Mutational analysis of a nanobody designed against a Nitrososphaera dodecin domain-containing protein

The surface covered by the nanobody consisted of a β-sheet face, an exposed strand edge and the side of an adjoining helix on the dodecin domain-containing protein from Nitrososphaera. All structures and binding outcomes described here were computed, and none was measured.

Target sequence, possibly a single domain of the protein: MVFKYIDILGESTKSFEDAVQNAITETAKTVKDIRTAEVMKMNAIVNSDKIVEYQAVVRVAFRVRRKEG

Starting nanobody (VHH) sequence: EVQLLESGGGLVQPGGSLRLSCAASGFNFSVYAMSWVRQAPGKGPEWVSGINTSGDLIYYADSVQGRFTISRDNSKNTLYLQMNSLRAEDTAVYYCARSKYFSPEYFGNLGYFDSRGQGTLVTVSS

Co-folded model of the target and the binder:
């Protein structure tokens, strides 16, 4: 049993929480058995004193089975 | 507008060294994973090396492992590739590319890179 990691940028117009969830949802399309998501960085894009986009860099950990383990 | 501008290419003898730079603008560089991709004359593009947002995870293609060093400076919005012990087979146009994804599972599929620059030509020849 081993863990592998994917770093992914999640984006949302609604919130940082939604940006993180979108990163997890997108990762789930290509990997199974996601166990943790670590938020590495948050960033907001601002226009005319309004947040127009939330960005989160997320490290997703998932399990893969080793044939011998 | 997203802009990636590579520089530092040129003509060098086998065994020589070059340092490539990629100046990024029009986006928040620090939240994107970055890679170098090269295309030799008459061949398809080949992923060379990648670095995550903070620089704490780095991968290299087997063909360049031990000879090339990728780095980034997020305060200068710049990606670098130090190329040592250059060989004739390293001759290619080198592109700086950004991605929302960083994992070995994605490096072989160049469709996961959403932007690249115009490239800088590296020629390794006697």
């Amino acid at each position: 049993m081993v863990f592998k990691y994917i770093d992914i940028l999640g984006e949302s117009t609604k919130s940082f929480e939604d940006a993180v969830q979108n990163a997890i949802t997108e990762t789930a399309k290509t990997v199974k058995d996601i166990r943790t998501a670590e938020v590495m960085k948050m960033n907001a894009i601002v226009n005319s004193d309004k947040i127009v986009e939330y960005q989160a860099v997320v490290r997703v950990a998932f399990r893969v089975r080793r044939k011998e383990g | 507008e997203v802009q990636l501008l590579e520089s530092g290419g040129g003509l060098v003898q086998p065994g020589g060294s070059l340092r490539l730079s990629c100046a990024a603008s029009g986006f928040n560089f620090s939240v994107y994973a970055m890679s170098w991709v090269r295309q030799a004359p008459g061949k398809g593009p080949e992923w060379v090396s990648g670095i995550n947002t903070s620089g704490d995870l780095i991968y290299y293609a087997d063909s360049v492992q031990g000879r090339f060093t990728i780095s980034r400076d997020n305060s200068k919005n710049t990606l670098y590739l130090q190329m040592n012990s250059l060989r004739a087979e390293d001759t290619a146009v080198y592109y700086c590319a950004r991605s929302k994804y960083f994992s070995p599972e994605y490096f072989g599929n160049l469709g996961y890179f959403d932007s690249r620059g115009q490239g800088t030509l590296v020629t390794v020849s006697s």

Residues were numbered sequentially along each chain, without an antibody numbering scheme. In the starting model, CDR3 paired its backbone with target Asp7 and Leu9 and extended side chains toward the helix. CDR1 lay over target Leu9, Lys41, Asn43 and Val57, while CDR2 met target Asp7, Val57 and Arg59. Each variant was made from and compared with the current lead, initially the starting design.

Tyr32His in CDR1 combined with Tyr101Leu in CDR3 was predicted to bind much more weakly. Binder Tyr32 had rested on target Leu9, and binder Tyr101 had lain against target Ile8 and Glu26, hydrogen bonding to the glutamate. Leucine cannot supply that bond, and histidine offers a smaller, more polar ring. Either loss may have mattered, but the variant could not be placed reliably on the target.

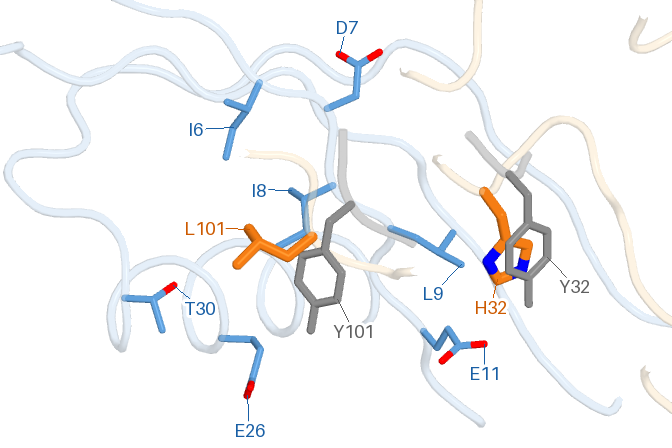
Tyr32His and Tyr101Leu near target Ile8, Leu9 and Glu26, with old side chains in gray, new ones in orange and target residues in blue. Here and below, any dashes link polar atoms that lie close in one sampled model; the discussion ignores those that don't recur across predictions.

With Lys100Ile and Tyr101Leu, both in CDR3, computed binding went down. Binder Lys100 had formed a salt bridge with target Glu11, besides contacting Leu9 and pairing with its backbone. Isoleucine could in principle keep the backbone bond, but the two aliphatic replacements offered no polar partner for target Glu11 or Glu26. This was a plausible cost, although the new binding geometry was uncertain.

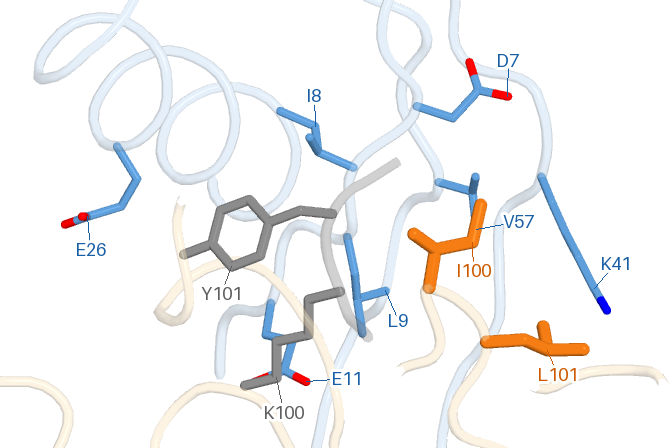
Lys100Ile and Tyr101Leu beside target Ile8, Leu9, Glu11 and Glu26.

The variant carrying Lys100Leu and Tyr101Val ranked far worse than the current lead. No dependable complex emerged. It lacked the same charge and hydroxyl as the preceding variant, and the short valine may also have been unable to fill the tyrosine's space between target Ile8 and Glu26.

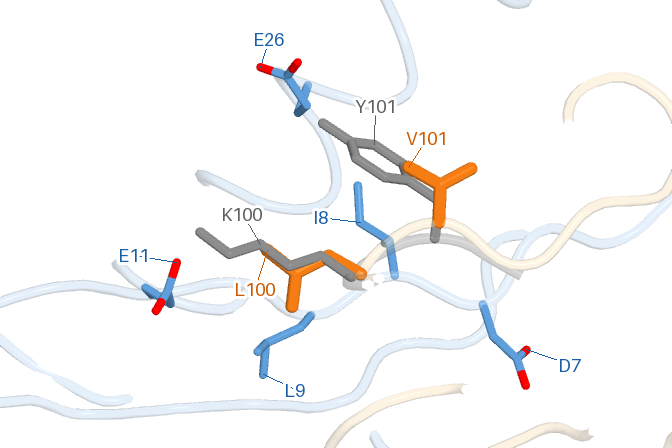
Lys100Leu and Tyr101Val superposed on the earlier design's pose, with target Ile8, Leu9, Glu11 and Glu26.

Ser30Gln in CDR1 and Asn52Trp in CDR2 were together predicted to diminish binding sharply. Both original side chains were small hydrogen-bonding groups, Ser30 engaging target Lys41 and Asn52 engaging target Asp7. A bulky indole may have fitted poorly beside the aspartate, but without a trustworthy model of the complex or a single mutant, this remained conjecture.

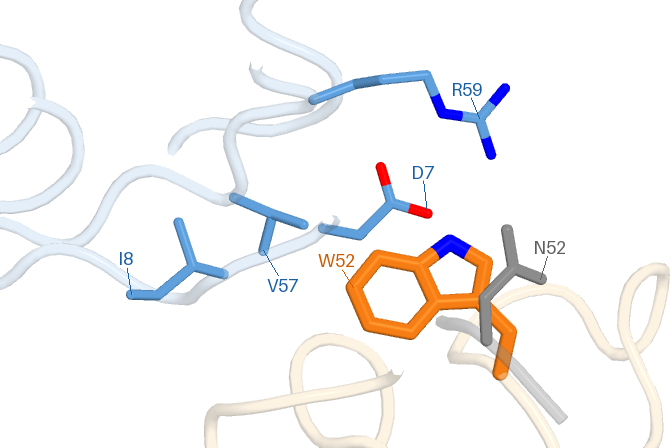
Asn52Trp near target Asp7, Val57 and Arg59.

Leu57Ala in CDR2 with Lys100Arg in CDR3 left computed binding about the same, and the current lead was retained. Binder Leu57 had leaned on target Arg59, whereas alanine made no persistent contact. Arginine reproduced the lysine's interactions, including the backbone bond to target Leu9 and the salt bridge to Glu11. The simplest reading was that the leucine contributed little and arginine was adequate in this setting, though opposing effects could have cancelled.

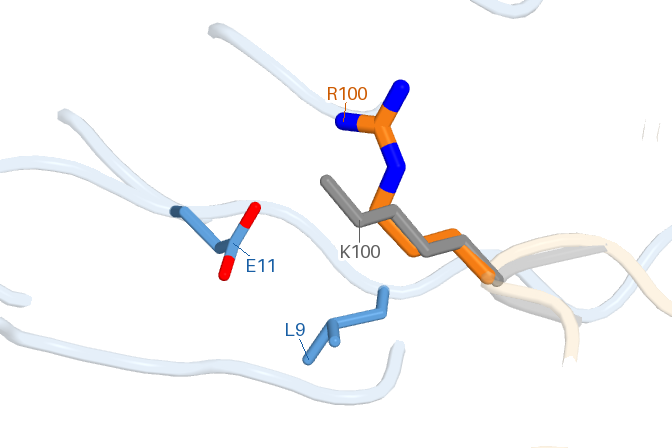
Lys100Arg alongside target Leu9 and Glu11.

Introducing Val31Trp in CDR1 and Thr53Ser in CDR2 gave a much poorer predicted binder. Binder Val31 had nestled among target Leu9, Lys41 and Val57, and binder Thr53 had also touched Val57. Tryptophan may have been too large for the valine's site, while serine removed a methyl group available for packing. The variant's placement was too uncertain to distinguish these possibilities.

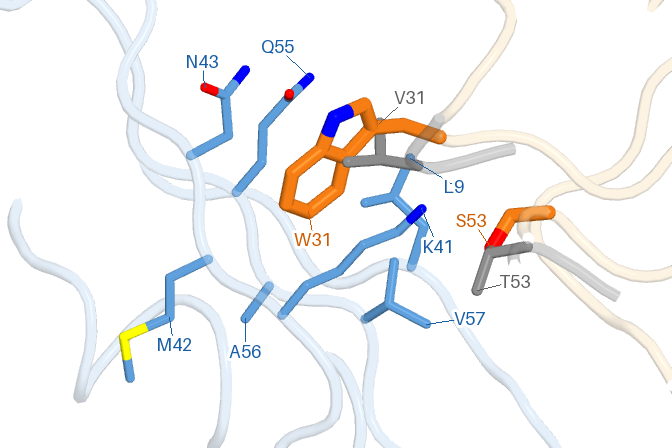
Val31Trp and Thr53Ser with target Leu9, Lys41, Gln55 and Val57.

Computed binding fell steeply with Asp56Tyr in CDR2 and Tyr112Gln in CDR3. Binder Asp56 had formed a salt bridge with target Arg59, while binder Tyr112 had only grazed target Thr30. Losing the charge pair was one likely cost, but no reliable binding mode was found, and a contribution from position 112 could not be excluded.

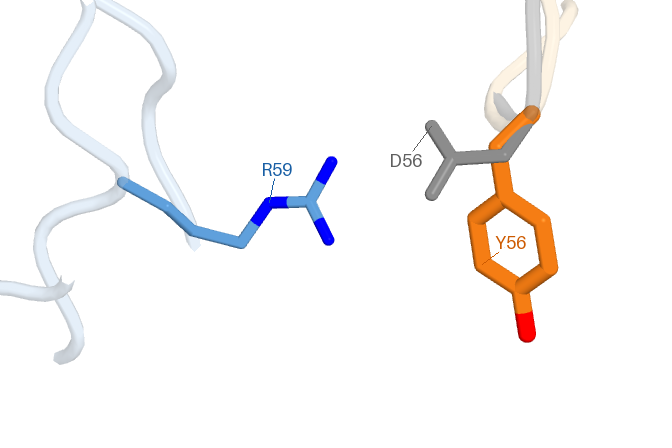
Asp56Tyr near target Arg59, with the variant overlaid on the earlier design's pose.

The CDR3 pair Tyr101His and Ser103Val was predicted to bind far more weakly. Histidine is aromatic and can form hydrogen bonds, but it is shorter than tyrosine and may not have reached target Glu26 while covering Ile8. Valine added a branched side chain where serine had sat against target Ile6, possibly crowding it. The new contacts could not be assigned with confidence.

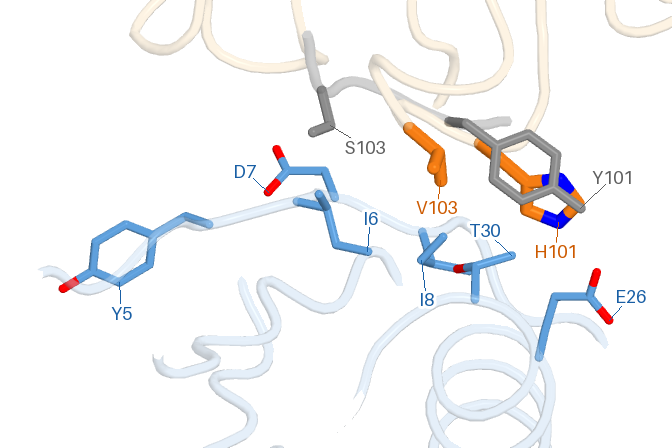
Tyr101His and Ser103Val near target Ile6, Ile8 and Glu26.

On its own, Asn28Trp in CDR1 ranked worse. The asparagine had hydrogen bonded to target Asn43, and the variant had no well-defined position on the target. This polar part of the sheet appeared to suit a small amide better than a large ring.

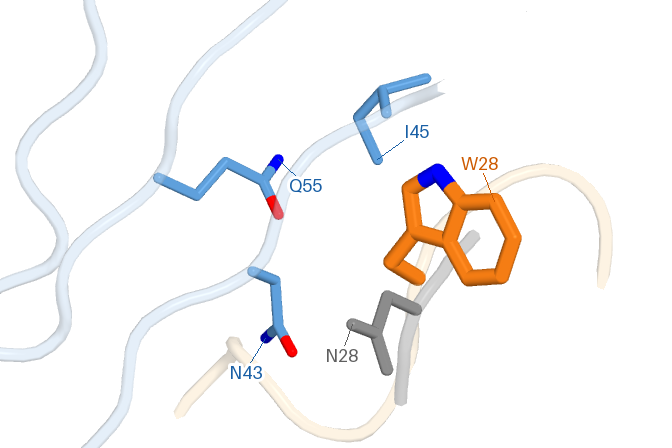
Asn28Trp with target Asn43, Ile45 and Gln55.

Ser103Ala and Glu105Phe, both in CDR3, were predicted to boost binding, and this variant became the current lead. Alanine kept the serine's contact with target Ile6. Phenylalanine gave up the glutamate's salt bridge to target Lys4 and instead settled against target Ile6 and Val31. Covering this nonpolar patch was probably worth more than a charge pair that had to compete with water, although the two mutations were not tested separately.

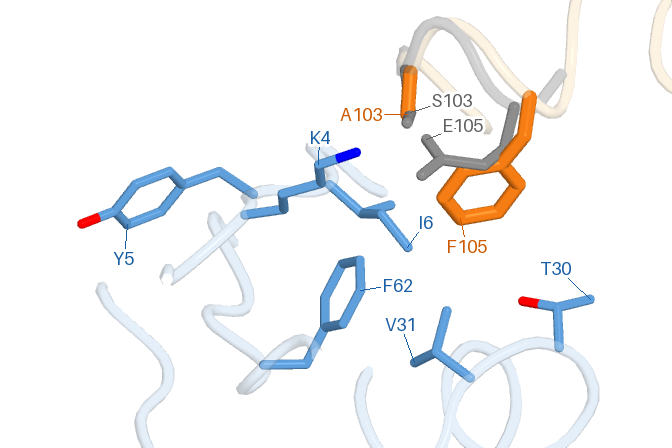
Ser103Ala and Glu105Phe beside target Lys4, Ile6 and Val31.

Phe105Leu, at the same CDR3 site, was predicted to bind more tightly and was carried forward with Ala103. Leucine stayed against target Ile6 but no longer reached target Val31, so the contacts alone did not explain the gain. The smaller aliphatic side chain may simply have fitted the isoleucine surface with less strain.

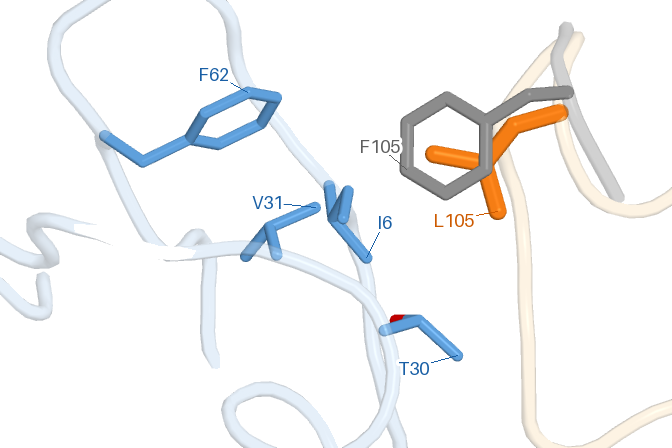
Phe105Leu near target Ile6, Thr30, Val31 and Phe62.

When Lys100Arg was introduced alone into this CDR3, computed binding went down markedly. Arginine kept the packing and backbone pairing with target Leu9 and added a hydrogen bond to that residue's backbone, but the salt bridge to target Glu11 disappeared. The earlier variant containing Arg100 had preserved that bridge and ranked level with its parent. The comparison suggested that the charge had to reach Glu11 to be useful, and that arginine's ability to do so depended on the surrounding sequence.

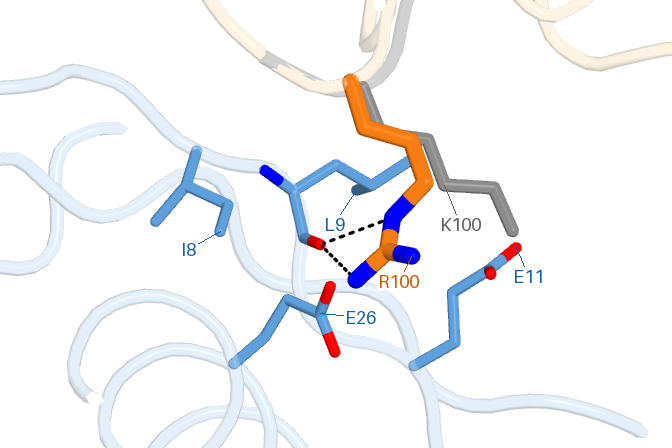
Lys100Arg with target Ile8, Leu9, Glu11 and Glu26.

Leu57Glu in CDR2 together with Tyr112Gly in CDR3 ranked far worse. In the current lead, Leu57 made only glancing contact with target Asp7 and Arg59. Glutamate gained a salt bridge to Arg59, plus packing and a hydrogen bond with target Tyr5, but brought its negative charge close to Asp7. Glycine lost the tyrosine's slight contact with target Thr30. Elsewhere, binder Asn52, Asp56 and Leu105 lost their respective interactions with target Asp7, Arg59 and Ile6. New contacts thus appeared to come at the expense of established ones, perhaps through charge repulsion, a looser CDR3 or both.

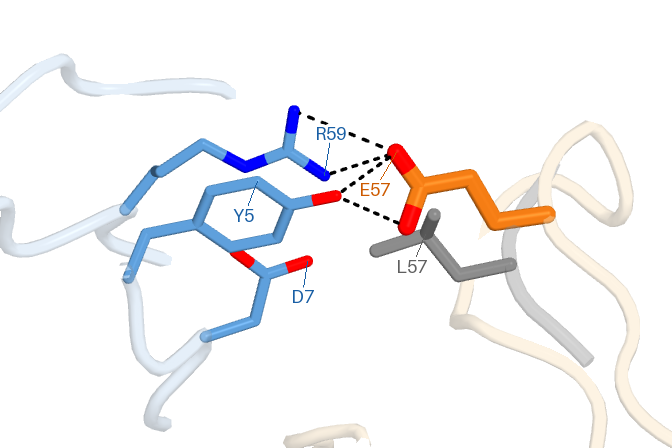
Leu57Glu among target Tyr5, Asp7 and Arg59.

The single CDR3 mutation Tyr106Asn produced a much poorer predicted binder. The tyrosine had spanned strand and helix, lying against target Ile6 and Thr30 and hydrogen bonding to the threonine. Asparagine probably lacked the length and nonpolar surface to do the same, and no convincing bound arrangement was obtained.

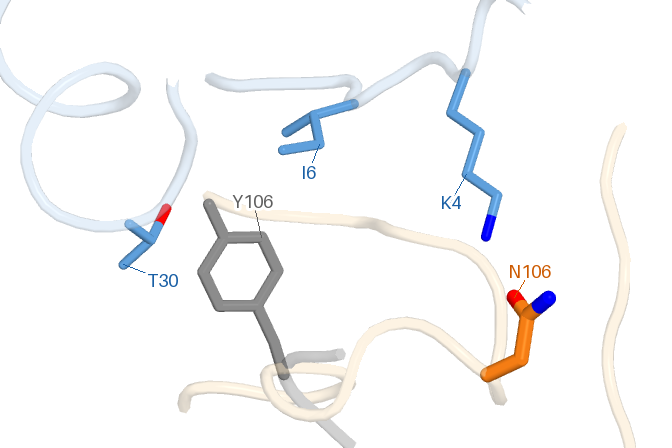
Tyr106Asn mapped onto the earlier design's pose, with target Lys4, Ile6 and Thr30.

Tyr112His, also in CDR3, was predicted to diminish binding greatly. The tyrosine had merely brushed target Thr30, and histidine made no lasting contact, a difference too small to explain the result. Tyr112 may have supported the shape of the loop, in which case its loss could also have contributed to the poor ranking of the glutamine and glycine variants.

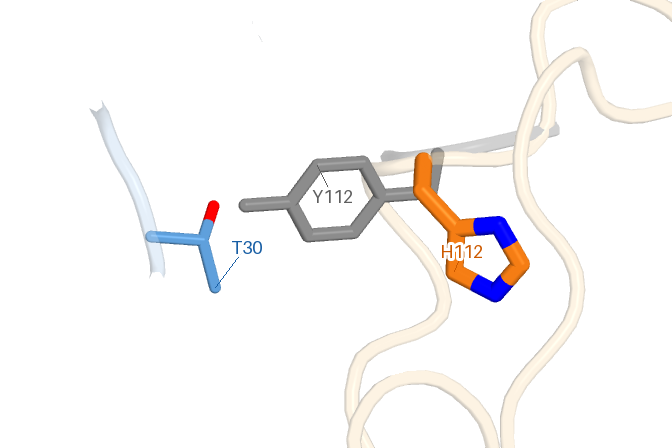
Tyr112His and target Thr30.

With Ser30Trp in CDR1 and Thr53Phe in CDR2, computed binding went up, and both mutations entered the current lead. Tryptophan exchanged the serine's hydrogen bonds to target Lys41 for packing against that residue. Phenylalanine kept the threonine's contact with target Val57 and extended it to Met40 and Lys41, while binder Asn28 gained a hydrogen bond to target Gln55. Methionine, valine and the hydrocarbon stem of lysine offer a suitable surface for aromatic rings, so greater burial plausibly underlay the gain. Neither mutation could be credited individually.

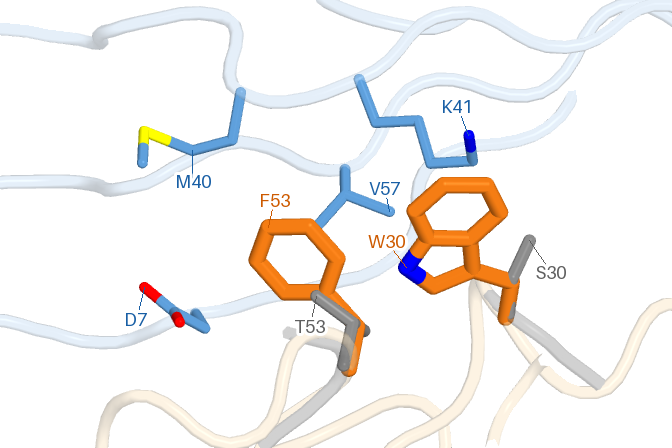
Ser30Trp and Thr53Phe near target Met40, Lys41 and Val57.

A variant with Leu105Tyr and Tyr106Trp in CDR3 was predicted to bind much more weakly. Unlike the leucine, Tyr105 lay against target Lys4 and Phe62 and did not contact Ile6. Trp106 still covered target Ile6 and Thr30 and also reached target Val31, but the hydrogen bond to Thr30 was gone. The larger rings touched more of the target, yet apparently did not compensate for the interactions they displaced.

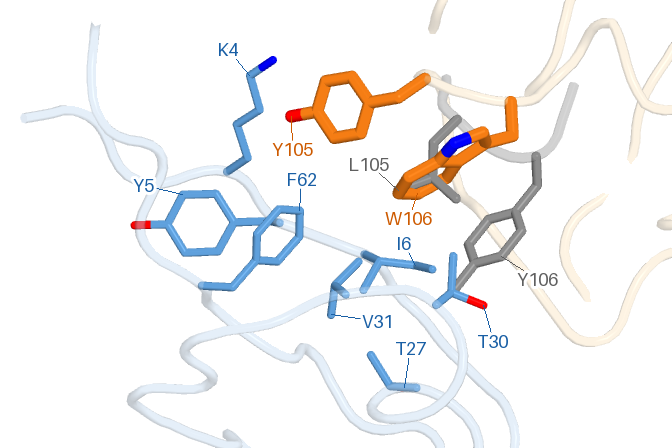
Leu105Tyr and Tyr106Trp with target Lys4, Ile6, Thr30, Val31 and Phe62.

Pairing Lys100Arg with Tyr101Arg in CDR3 lowered computed binding substantially. The two arginines might have seemed complementary to target Glu11 and Glu26, the partners of the original residues, but the complex could not be modelled reliably. Arginine at position 100 had already proved an inconsistent partner for Glu11, and at position 101 it probably could not replace the ring lying on target Ile8.

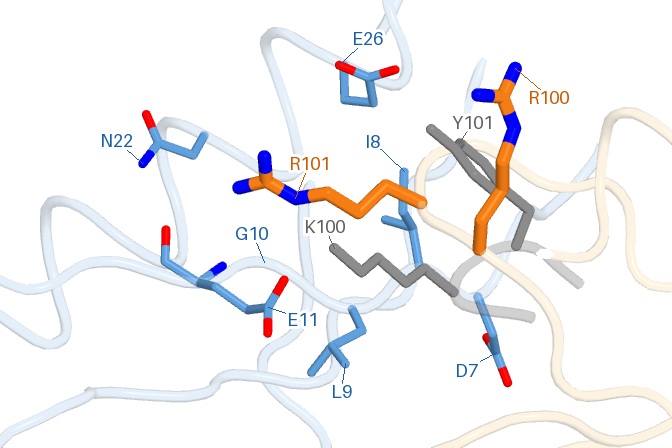
Lys100Arg and Tyr101Arg superposed on the earlier design's pose, near target Ile8, Leu9, Glu11 and Glu26.

Tyr32Val in CDR1 with Phe53Met in CDR2 ranked far worse than the current lead. The mutations removed one ring from target Leu9 and another from the target patch of Met40, Lys41 and Val57. Both replacements were hydrophobic, suggesting that size and shape mattered at one or both sites, although the variant's own contacts remained unresolved.

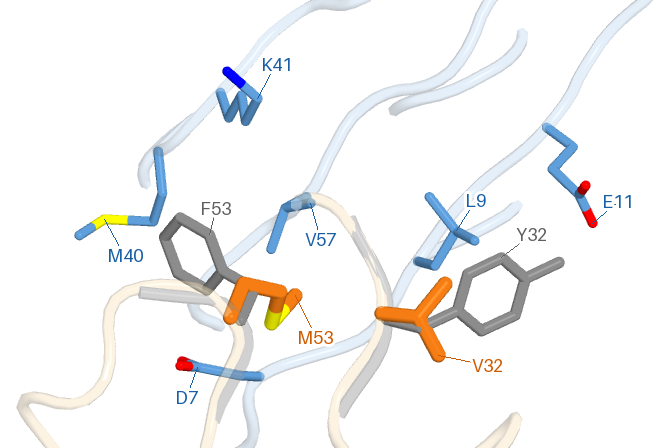
Tyr32Val and Phe53Met beside target Leu9, Met40, Lys41 and Val57.

The best design overall carried Ser30Trp, Thr53Phe, Ser103Ala and Glu105Leu. It ranked far better than the starting nanobody, and its interface was predicted with confidence.

Final nanobody sequence: EVQLLESGGGLVQPGGSLRLSCAASGFNFWVYAMSWVRQAPGKGPEWVSGINFSGDLIYYADSVQGRFTISRDNSKNTLYLQMNSLRAEDTAVYYCARSKYFAPLYFGNLGYFDSRGQGTLVTVSS

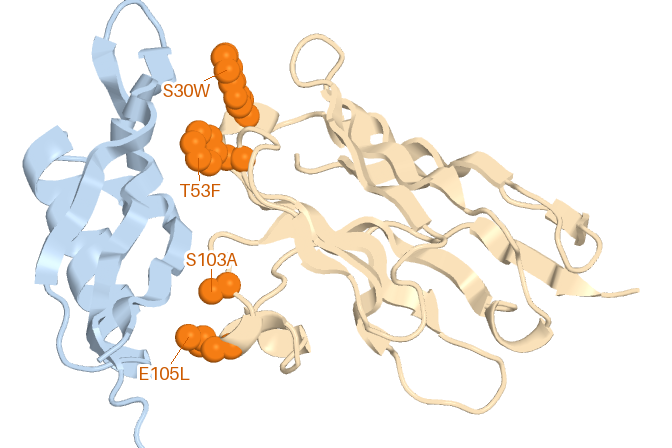
The whole final complex, with the target in pale blue, the binder in pale orange and the side chains changed by Ser30Trp, Thr53Phe, Ser103Ala and Glu105Leu as orange spheres.

Taken together, the predictions favored a binder whose CDR3 paired with the target's strand edge, through the backbones of Lys100 and Phe102, and held the neighboring surface with closely matched side chains. These were lysine at position 100 for target Glu11, tyrosine at 101 for target Ile8 and Glu26, and tyrosine at 106 for target Ile6 and Thr30. Nonpolar residues of modest size, alanine at 103 and leucine at 105, completed the cover over Ile6. On the sheet face, the favored combination placed aromatic rings at binder positions 30 and 53 around target Met40, Lys41 and Val57, while keeping binder Val31 and Tyr32 over target Leu9. Short polar side chains at binder positions 28, 52 and 56 served target Asn43 and Gln55, Asp7, and Arg59, respectively.

The predictions disfavored variants that broke the salt bridges to target Glu11 or Arg59, put tryptophan at binder position 28, 31 or 52, enlarged positions 105 and 106 together, or added another acidic group near target Asp7, though most of these lessons rested on paired mutations. They also disfavored every variant that replaced binder Tyr32, Tyr101, Tyr106 or Tyr112, even though the last of these scarcely met the target.